# Side-chain changes in an antibody Fv directed at a Roseateles cupin

The starting design is an antibody Fv that lies along a β-strand of its target, a cupin from Roseateles. Structures and binding outcomes alike are computed, and nothing here has been measured.

Target sequence: MPDGPLRLLVNRYVIREGANLPWHLHPEQRYAYVESGSIRVEDERGNSQVYAPGQTLVEQRQVVHRGINLGQGEVSLLVFDYVPRGVHTNTVVRTSAP

Starting design: VH: QVQLVQSGAEVKKPGSSVKVSCRASGGTSSYALTSWVRQAPGQGLEWMGGIIIGLGKTHYAQKFQGRVTITADASTSTAYMELSSLRSEDTAVYYCAREESTDNDDGYIENGAFPYWGQGTLVTVSS VL: AIRMTQSPSSVSASVGDRVTITCRASQSILFFLAWYQQKPGKAPKLLIYSASNLQSGVPSRFSGSGSGTDFTLTISSLQPEDFATYYCQQYFNFPFTFGPGTKVDIK

The predicted pose of the binder on its target:
Amino acid sequence: MPDGPLRLLVNRYVIREGANLPWHLHPEQRYAYVESGSIRVEDERGNSQVYAPGQTLVEQRQVVHRGINLGQGEVSLLVFDYVPRGVHTNTVVRTSAP
Amino acid sequence: QVQLVQSGAEVKKPGSSVKVSCRASGGTSSYALTSWVRQAPGQGLEWMGGIIIGLGKTHYAQKFQGRVTITADASTSTAYMELSSLRSEDTAVYYCAREESTDNDDGYIENGAFPYWGQGTLVTVSS
Amino acid sequence: AIRMTQSPSSVSASVGDRVTITCRASQSILFFLAWYQQKPGKAPKLLIYSASNLQSGVPSRFSGSGSGTDFTLTISSLQPEDFATYYCQQYFNFPFTFGPGTKVDIK
């Protein structure tokens, strides 16, 4: 949990068929719920896991990872970020792969 | 920031069509939802539909399905709303509104909260 | 479509008053709720997004709360520029829908 006054950011994130997210990290721990589609999440240490509709992802703070939509159709995620006040995003994109 | 500039007021006869334009400037993502919201005199706000310009992906309110067509020209960052078979009840101010988007080429955030609004276009339908 | 209701439909208030407006959704919309202010002849202005997050440039006397089906907009100390109509809007599922509005008038 981050220190100080917090707020909850809630977004629906859509990932196109055949697409992958760039390598990134979250300054604060992120929770995501898979509404539709299936997403493979890889981290910088080589770990990989597939998440299906109804499953929850917990993305640890400061861990570089990416999501990959290898299925047909879009992946839709409900994403919950608990961040300090004044913070508008919980994602830092890396310019190169680990 | 993002500015949305709409085409000017129109006076139409019943049974005709109207096409309103909404041009964006200020460098937003092509994956931001651009919506059309109308407001009849003295009435509340009514979401009609929207488009993600870069994808051409559209959504429509059931009430307007079949009468409204929302299109876009990505090269000019312009969205269009065409409403056909006009009736006097369609007299309203038509707004375009756009979400704030934080996306990349591979994915996007679907967001229906609208920080950016056009100035509105009055469409008057009278015989 | 998700129906949105608002209460009250109007309120008469004085400068300095605390004003509370409620919004109810016909089904859970989680936190996907926005509040707008609209003055006559002007486009709506976003005040609150995600139920409780203050939009940049909006005075801190505005606050939002709630989740699921019940939401509240509060103006802690009404100012002369706050006399307007306030709308809630869900953006959980298409089609997006607005509440009918709450008019805040000077007493």

Binder residues carry the prefix H: (heavy chain) or L: (light chain), and target residues carry none. Numbering runs sequentially along each chain and follows no antibody scheme.

CDR-H3 pairs with the target backbone to backbone, with H:E110, H:Y108 and H:D106 hydrogen bonding to R12, V14 and R16, respectively. H:D106 also forms a salt bridge with R16, as does H:K57 of CDR-H2 with E74. In the light chain, L:F31 and L:F32 cover a largely hydrophobic patch made of L8, V10, N11 and L78, while the backbone of L:F92 hydrogen bonds to R12. Each trial is compared with the parent sequence, the best design up to that point.

## 1. L:F31G

The L:F31G variant shows better predicted binding. The CDR-L1 phenylalanine packs against L8 and V10, whereas glycine only grazes V10. Hydrogen bonds appear elsewhere, from H:Y108 to E74, L:Y49 to H88 and L:S50 to the V10 backbone. Removing the ring may let the Fv settle into a better fit. The variant becomes the parent sequence.

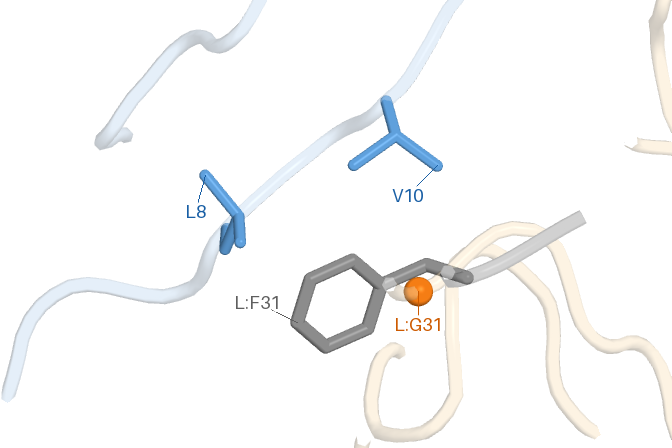
L:F31G beside L8 and V10, with the old side chain gray, the new one orange and target residues blue, as in all close-ups. Each close-up shows one of several predicted models, with close polar atoms joined by dashes; the discussion ignores those that don't recur across predictions.

## 2. H:Y108V, L:G31D and L:N53H

Consider H:Y108V, L:G31D and L:N53H, which together greatly worsen predicted binding. The variant cannot be placed reliably on the target. In the parent sequence, H:Y108 contacts V14, R16 and E74, and L:N53 of CDR-L2 hydrogen bonds to the L8 backbone. Valine shortens the former's reach, histidine alters the latter's geometry, and aspartate puts a charge near hydrophobic V10. Any could be responsible, and none is kept.

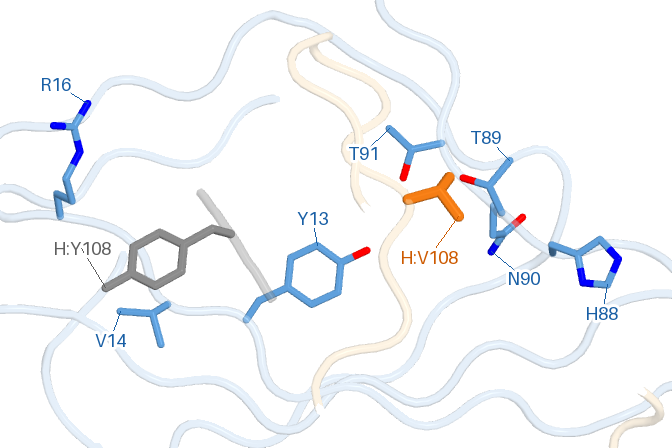
H:Y108V laid onto the parent pose, with nearby target residues including Y13, V14 and R16.

## 3. H:N104D

On the matter of H:N104D, predicted binding is essentially unaffected. This CDR-H3 position exchanges packing against P22 for a hydrogen bond to Y13. The similarly sized side chains seem to offer contacts of similar value, and the parent sequence stands.

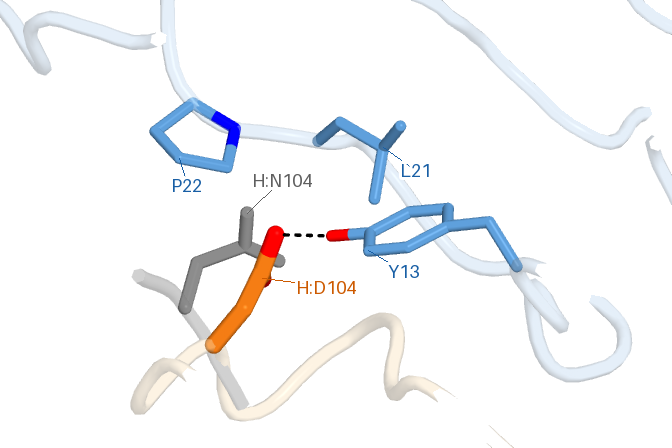
H:N104D with Y13, L21 and P22.

## 4. H:G107L and L:N93R

With H:G107L and L:N93R introduced, the computed affinity rises. Glycine in CDR-H3 only brushes V14, I15 and L21, while leucine packs against Y13 and L21, plausibly covering exposed hydrophobic surface. The CDR-L3 arginine gains a salt bridge with E35, although it sits near the like charge of R12. H:N111 also engages N11 and the R12 backbone as H:I109 leaves N11. The contributions cannot be separated, and both mutations carry forward.

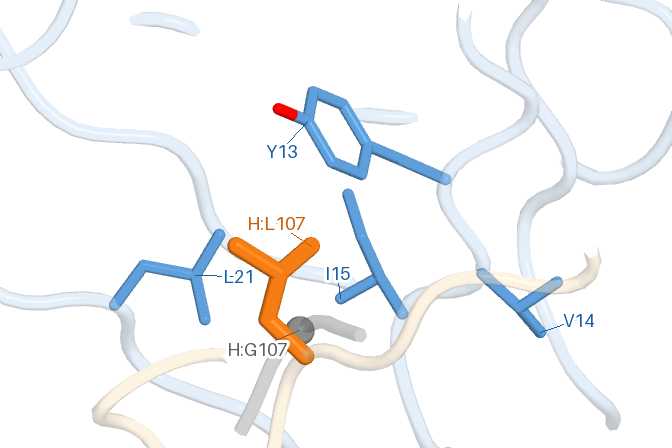
H:G107L with Y13, V14, I15 and L21.

## 5. L:F92K

The L:F92K variant's predicted affinity decreases sharply, and its placement becomes uncertain. L:F92 in CDR-L3 packs against L78 and hydrogen bonds to R12 through its backbone. Lysine replaces a flat hydrophobic ring with a positive charge near R12, which probably suits neither neighbor. Phenylalanine stays.

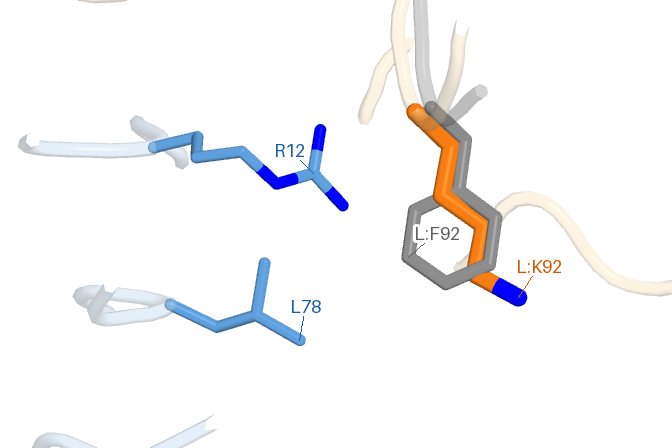
L:F92K laid onto the parent pose, with R12 and L78.

## 6. L:L30W, L:F32L and L:S50F

The variant combining L:L30W, L:F32L and L:S50F shows much poorer predicted binding, with no dependable bound arrangement. In the parent sequence, L:L30 rests on F80, L:F32 covers V10, N11 and L78, and L:S50 of CDR-L2 hydrogen bonds to the V10 backbone. The new rings may crowd the strand, leucine may underfill its patch, and the serine hydroxyl is gone. No single cause is isolated, and the set is discarded.

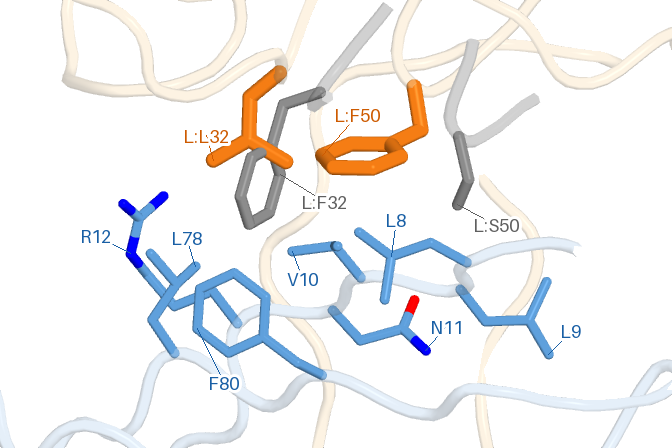
L:F32L and L:S50F with target residues L8 through R12, L78 and F80.

## 7. L:S50G and L:N53K

Consider L:S50G and L:N53K, a pair that greatly worsens predicted binding. The original residues pack against L9 and hydrogen bond to the backbones of V10 and L8. Glycine makes no lasting contact, and lysine only skims R7, L9 and N11. CDR-H3 also shifts, gaining some packing but losing the contacts of H:L107 with L21 and H:N111 with N11. This suggests that CDR-L2 helps position the whole Fv, though the individual effects are unresolved. Neither mutation is retained.

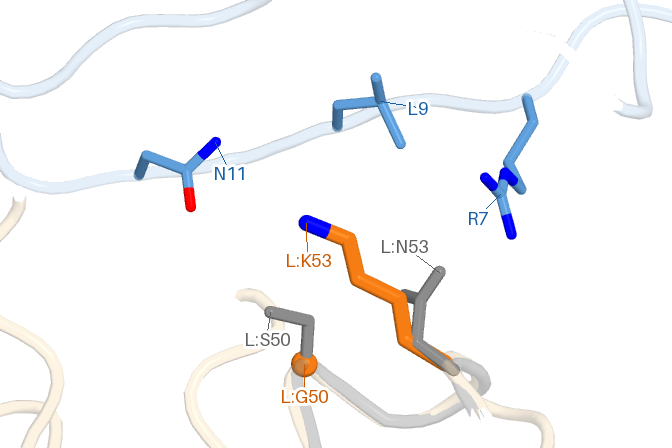
L:N53K and L:S50G with R7, L9 and N11, the parent binder laid onto the variant's pose.

## 8. H:Y108F, L:F32P and L:Y91P

On the matter of H:Y108F, L:F32P and L:Y91P, predicted binding suffers severely, and no reliable complex emerges. Phenylalanine lacks the hydroxyl that bonds to E74. The prolines remove the L:F32 ring from its hydrophobic patch and the L:Y91 ring from near V10 and R12, and they may distort CDR-L1 and CDR-L3. The loss cannot be assigned to one mutation, and the parent sequence is unchanged.

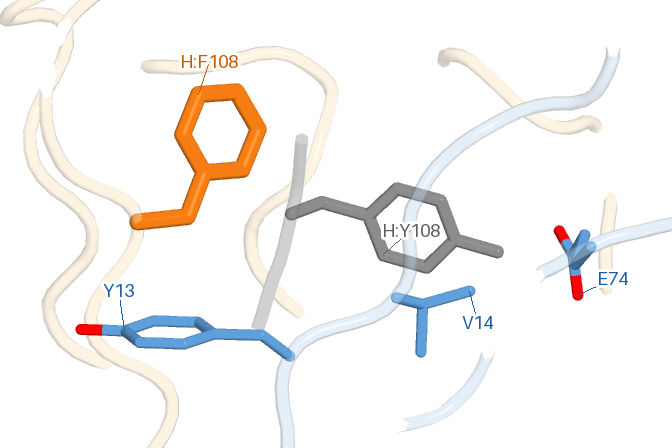
H:Y108F laid onto the parent pose, with Y13, V14 and E74.

## 9. H:Y108N

With H:Y108N introduced, the modelled affinity falls steeply. Tyrosine packs against V14, pairs with its backbone and hydrogen bonds to E74. Asparagine loses all of this and merely grazes Y13, while H:N111 loses its packing against N11. Even the backbone pairing therefore seems to depend on a large side chain holding it in place. The mutation is dropped.

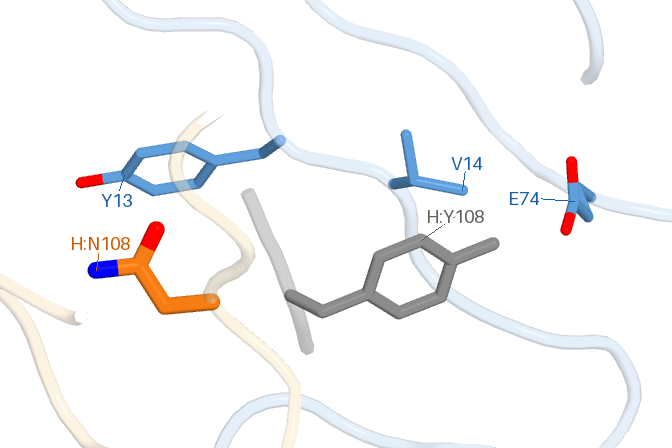
H:Y108N with Y13, V14 and E74.

## 10. L:S56D

The L:S56D variant's predicted affinity is roughly maintained. Serine at the end of CDR-L2 scarcely reaches H88, whereas aspartate packs against it. The extra contact with this target loop appears to add little, and the parent sequence stands.

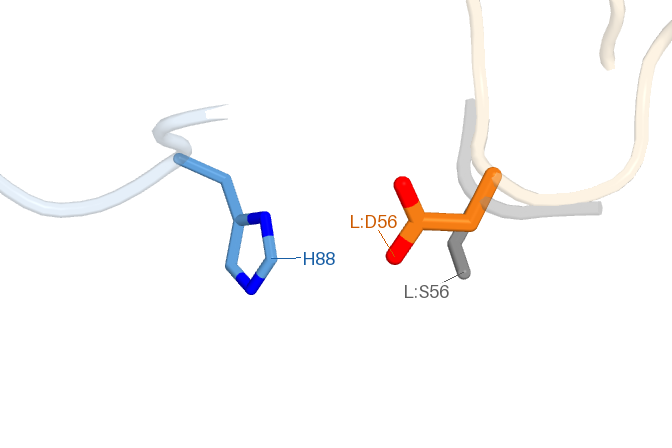
L:S56D beside H88.

## 11. H:D105E, H:I109T and L:Y49F

The variant with H:D105E, H:I109T and L:Y49F shows better predicted binding. In CDR-H3, glutamate stays as loosely associated with R16 as aspartate is in the parent sequence, and threonine preserves the packing against Y13. Framework residue L:F49 still packs against L9 and H88 but gives up the hydrogen bond to H88.

These local changes do not explain the gain, which may come from adjustments nearby. L:F32 reaches F80, L:Y91 packs against V10 and bonds through its backbone to R12, and L:R93 moves away from R12, although L:N53 loses packing against L9. The mutations carry forward as a group.

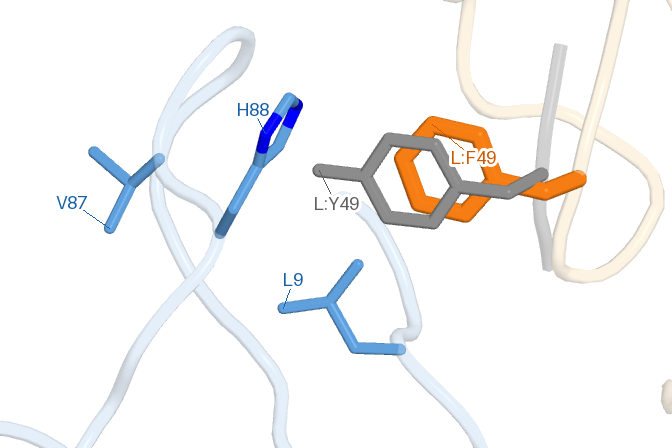
L:Y49F with L9, V87 and H88.

## 12. H:K57L, H:Y108W and L:F49T

Consider H:K57L, H:Y108W and L:F49T, which together make predicted binding far worse and leave the Fv without a credible placement. Leucine cannot form the lysine's salt bridge with E74, tryptophan changes the ring that lies against V14, and threonine offers L9 and H88 much less surface than phenylalanine. This trial alone cannot tell these effects apart. The set is not adopted.

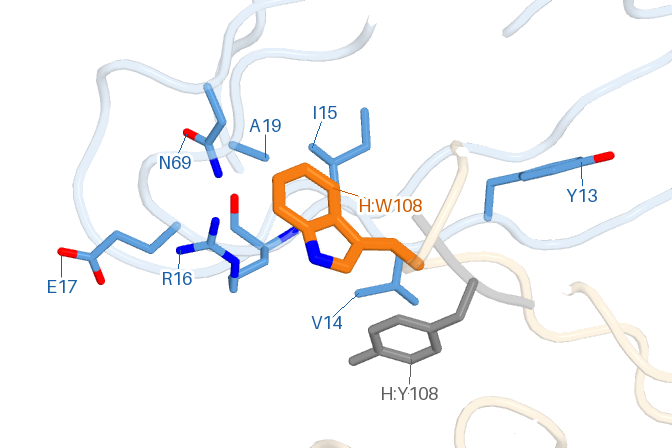
H:Y108W laid onto the parent pose, with nearby target residues including Y13 through E17.

## 13. H:Y108W

On the matter of H:Y108W alone, predicted binding improves. Tryptophan keeps the backbone pairing with V14 and packs against V14, R16 and E74. Its broader ring apparently outweighs the loss of the hydrogen bond to E74 and of the L:Y91 packing against V10. Together with H:Y108N, this suggests that aromatic surface matters more here than a hydroxyl. It also points to H:K57L, L:F49T or an effect of the combination as the problem in trial 12. The variant becomes the parent sequence.

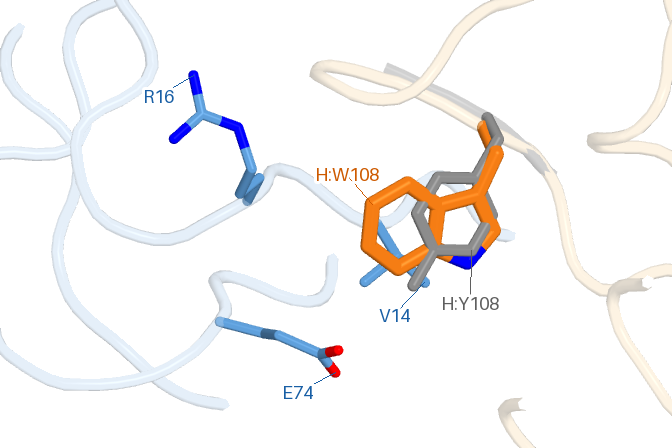
H:Y108W with V14, R16 and E74.

## 14. H:S30G

With H:S30G introduced, the predicted affinity holds about steady. Neither serine nor glycine at this CDR-H1 position makes lasting contact with the target, so there is probably little to gain or lose. Serine remains.

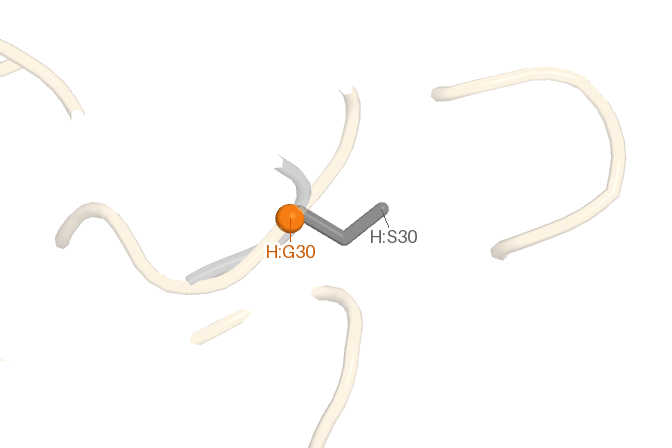
H:S30G, with no target residue near enough to be drawn.

## 15. L:F32R

The L:F32R variant's computed affinity decreases greatly, and its position on the target is unresolved. The phenylalanine lies against V10, N11, L78 and F80, a mostly nonpolar surface with no acidic residue to offset a buried arginine. The ring appears to be a central anchor, consistent with the losses in trials 6 and 8, and it is kept.

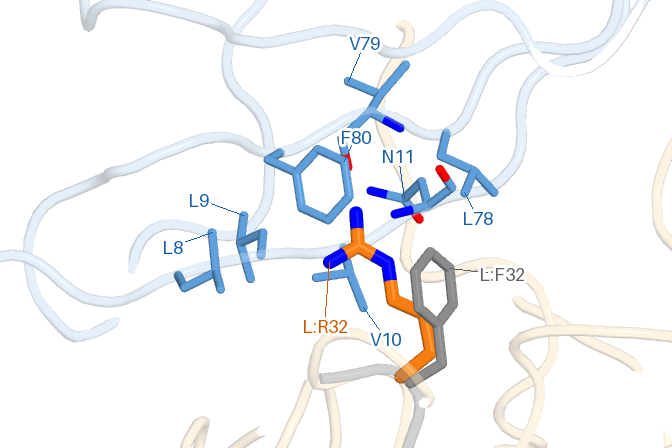
L:F32R laid onto the parent pose, with nearby target residues including V10, N11, L78 and F80.

## 16. H:E105S

The H:E105S variant shows essentially unchanged predicted binding. Glutamate and serine both make only glancing contact with R16. The negative charge seems dispensable here, perhaps because neighboring H:D106 supplies the salt bridge. The parent sequence stands.

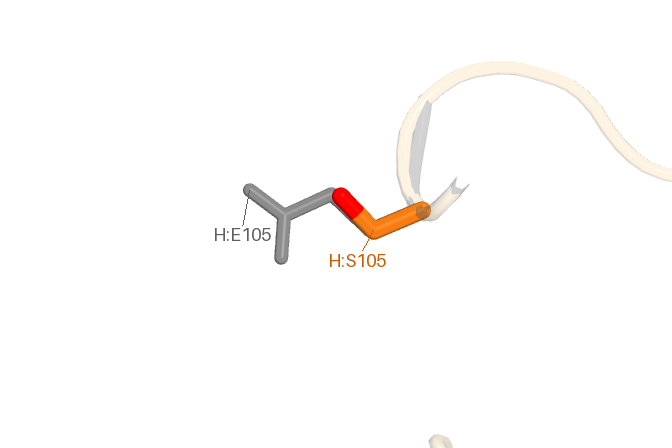
H:E105S, with no target residue within drawing range.

## 17. L:S50T

Consider L:S50T, which worsens predicted binding. Threonine packs against L8, L9 and V10 but loses serine's hydrogen bond to the V10 backbone. H:L107 also loses contact with L21, and L:F32 with F80. The added methyl group may disturb a close fit that needs a small, well-aimed hydroxyl. Serine is retained.

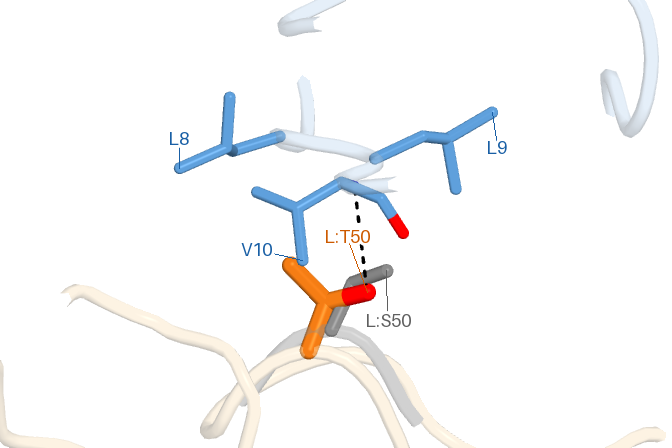
L:S50T with L8, L9 and V10.

## The resulting design

The best design overall comes from trial 13 and carries H:D105E, H:G107L, H:Y108W, H:I109T, L:F31G, L:Y49F and L:N93R. It is predicted to bind far better than the starting design, with a confidently modelled interface.

Final sequence: VH: QVQLVQSGAEVKKPGSSVKVSCRASGGTSSYALTSWVRQAPGQGLEWMGGIIIGLGKTHYAQKFQGRVTITADASTSTAYMELSSLRSEDTAVYYCAREESTDNEDLWTENGAFPYWGQGTLVTVSS VL: AIRMTQSPSSVSASVGDRVTITCRASQSILGFLAWYQQKPGKAPKLLIFSASNLQSGVPSRFSGSGSGTDFTLTISSLQPEDFATYYCQQYFRFPFTFGPGTKVDIK

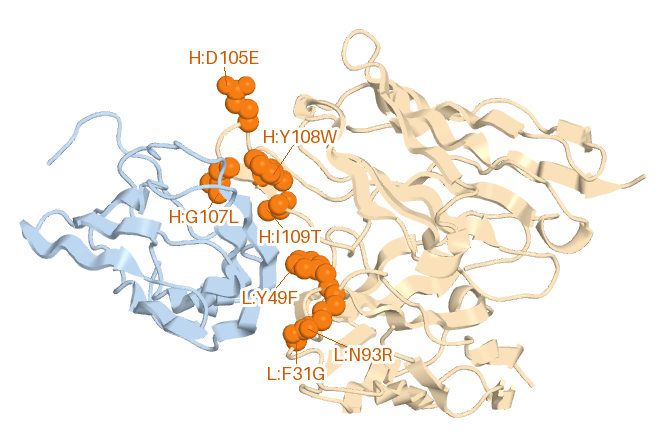
The whole final complex, with the target pale blue, the binder pale orange and the side chains that differ from the start as orange spheres.

## What the target wants from a binder

The predictions favor a binder that follows the target from R7 to R16 and hydrogen bonds to its backbone. CDR-H3 does this through H:D106, H:W108, H:E110 and H:N111, and CDR-L2 through the small polar side chains of L:S50 and L:N53.

Around these bonds, the models favor a large aromatic at H:108, with tryptophan the best tried, and phenylalanine at L:32 and L:92 over the patch formed by V10, L78 and F80. At L:31, glycine does better than phenylalanine. Leucine at H:107, a ring at L:49 and the salt bridges from H:K57 to E74 and H:D106 to R16 also belong to the favored interface, although none is tested alone.

The changes to avoid, by these predictions, are a positive charge at L:32 or L:92, a small polar residue at H:108, and replacement of L:S50, even by threonine. H:30, H:104, H:105 and L:56 tolerate the mutations tried, and extra contacts there do not by themselves raise predicted affinity.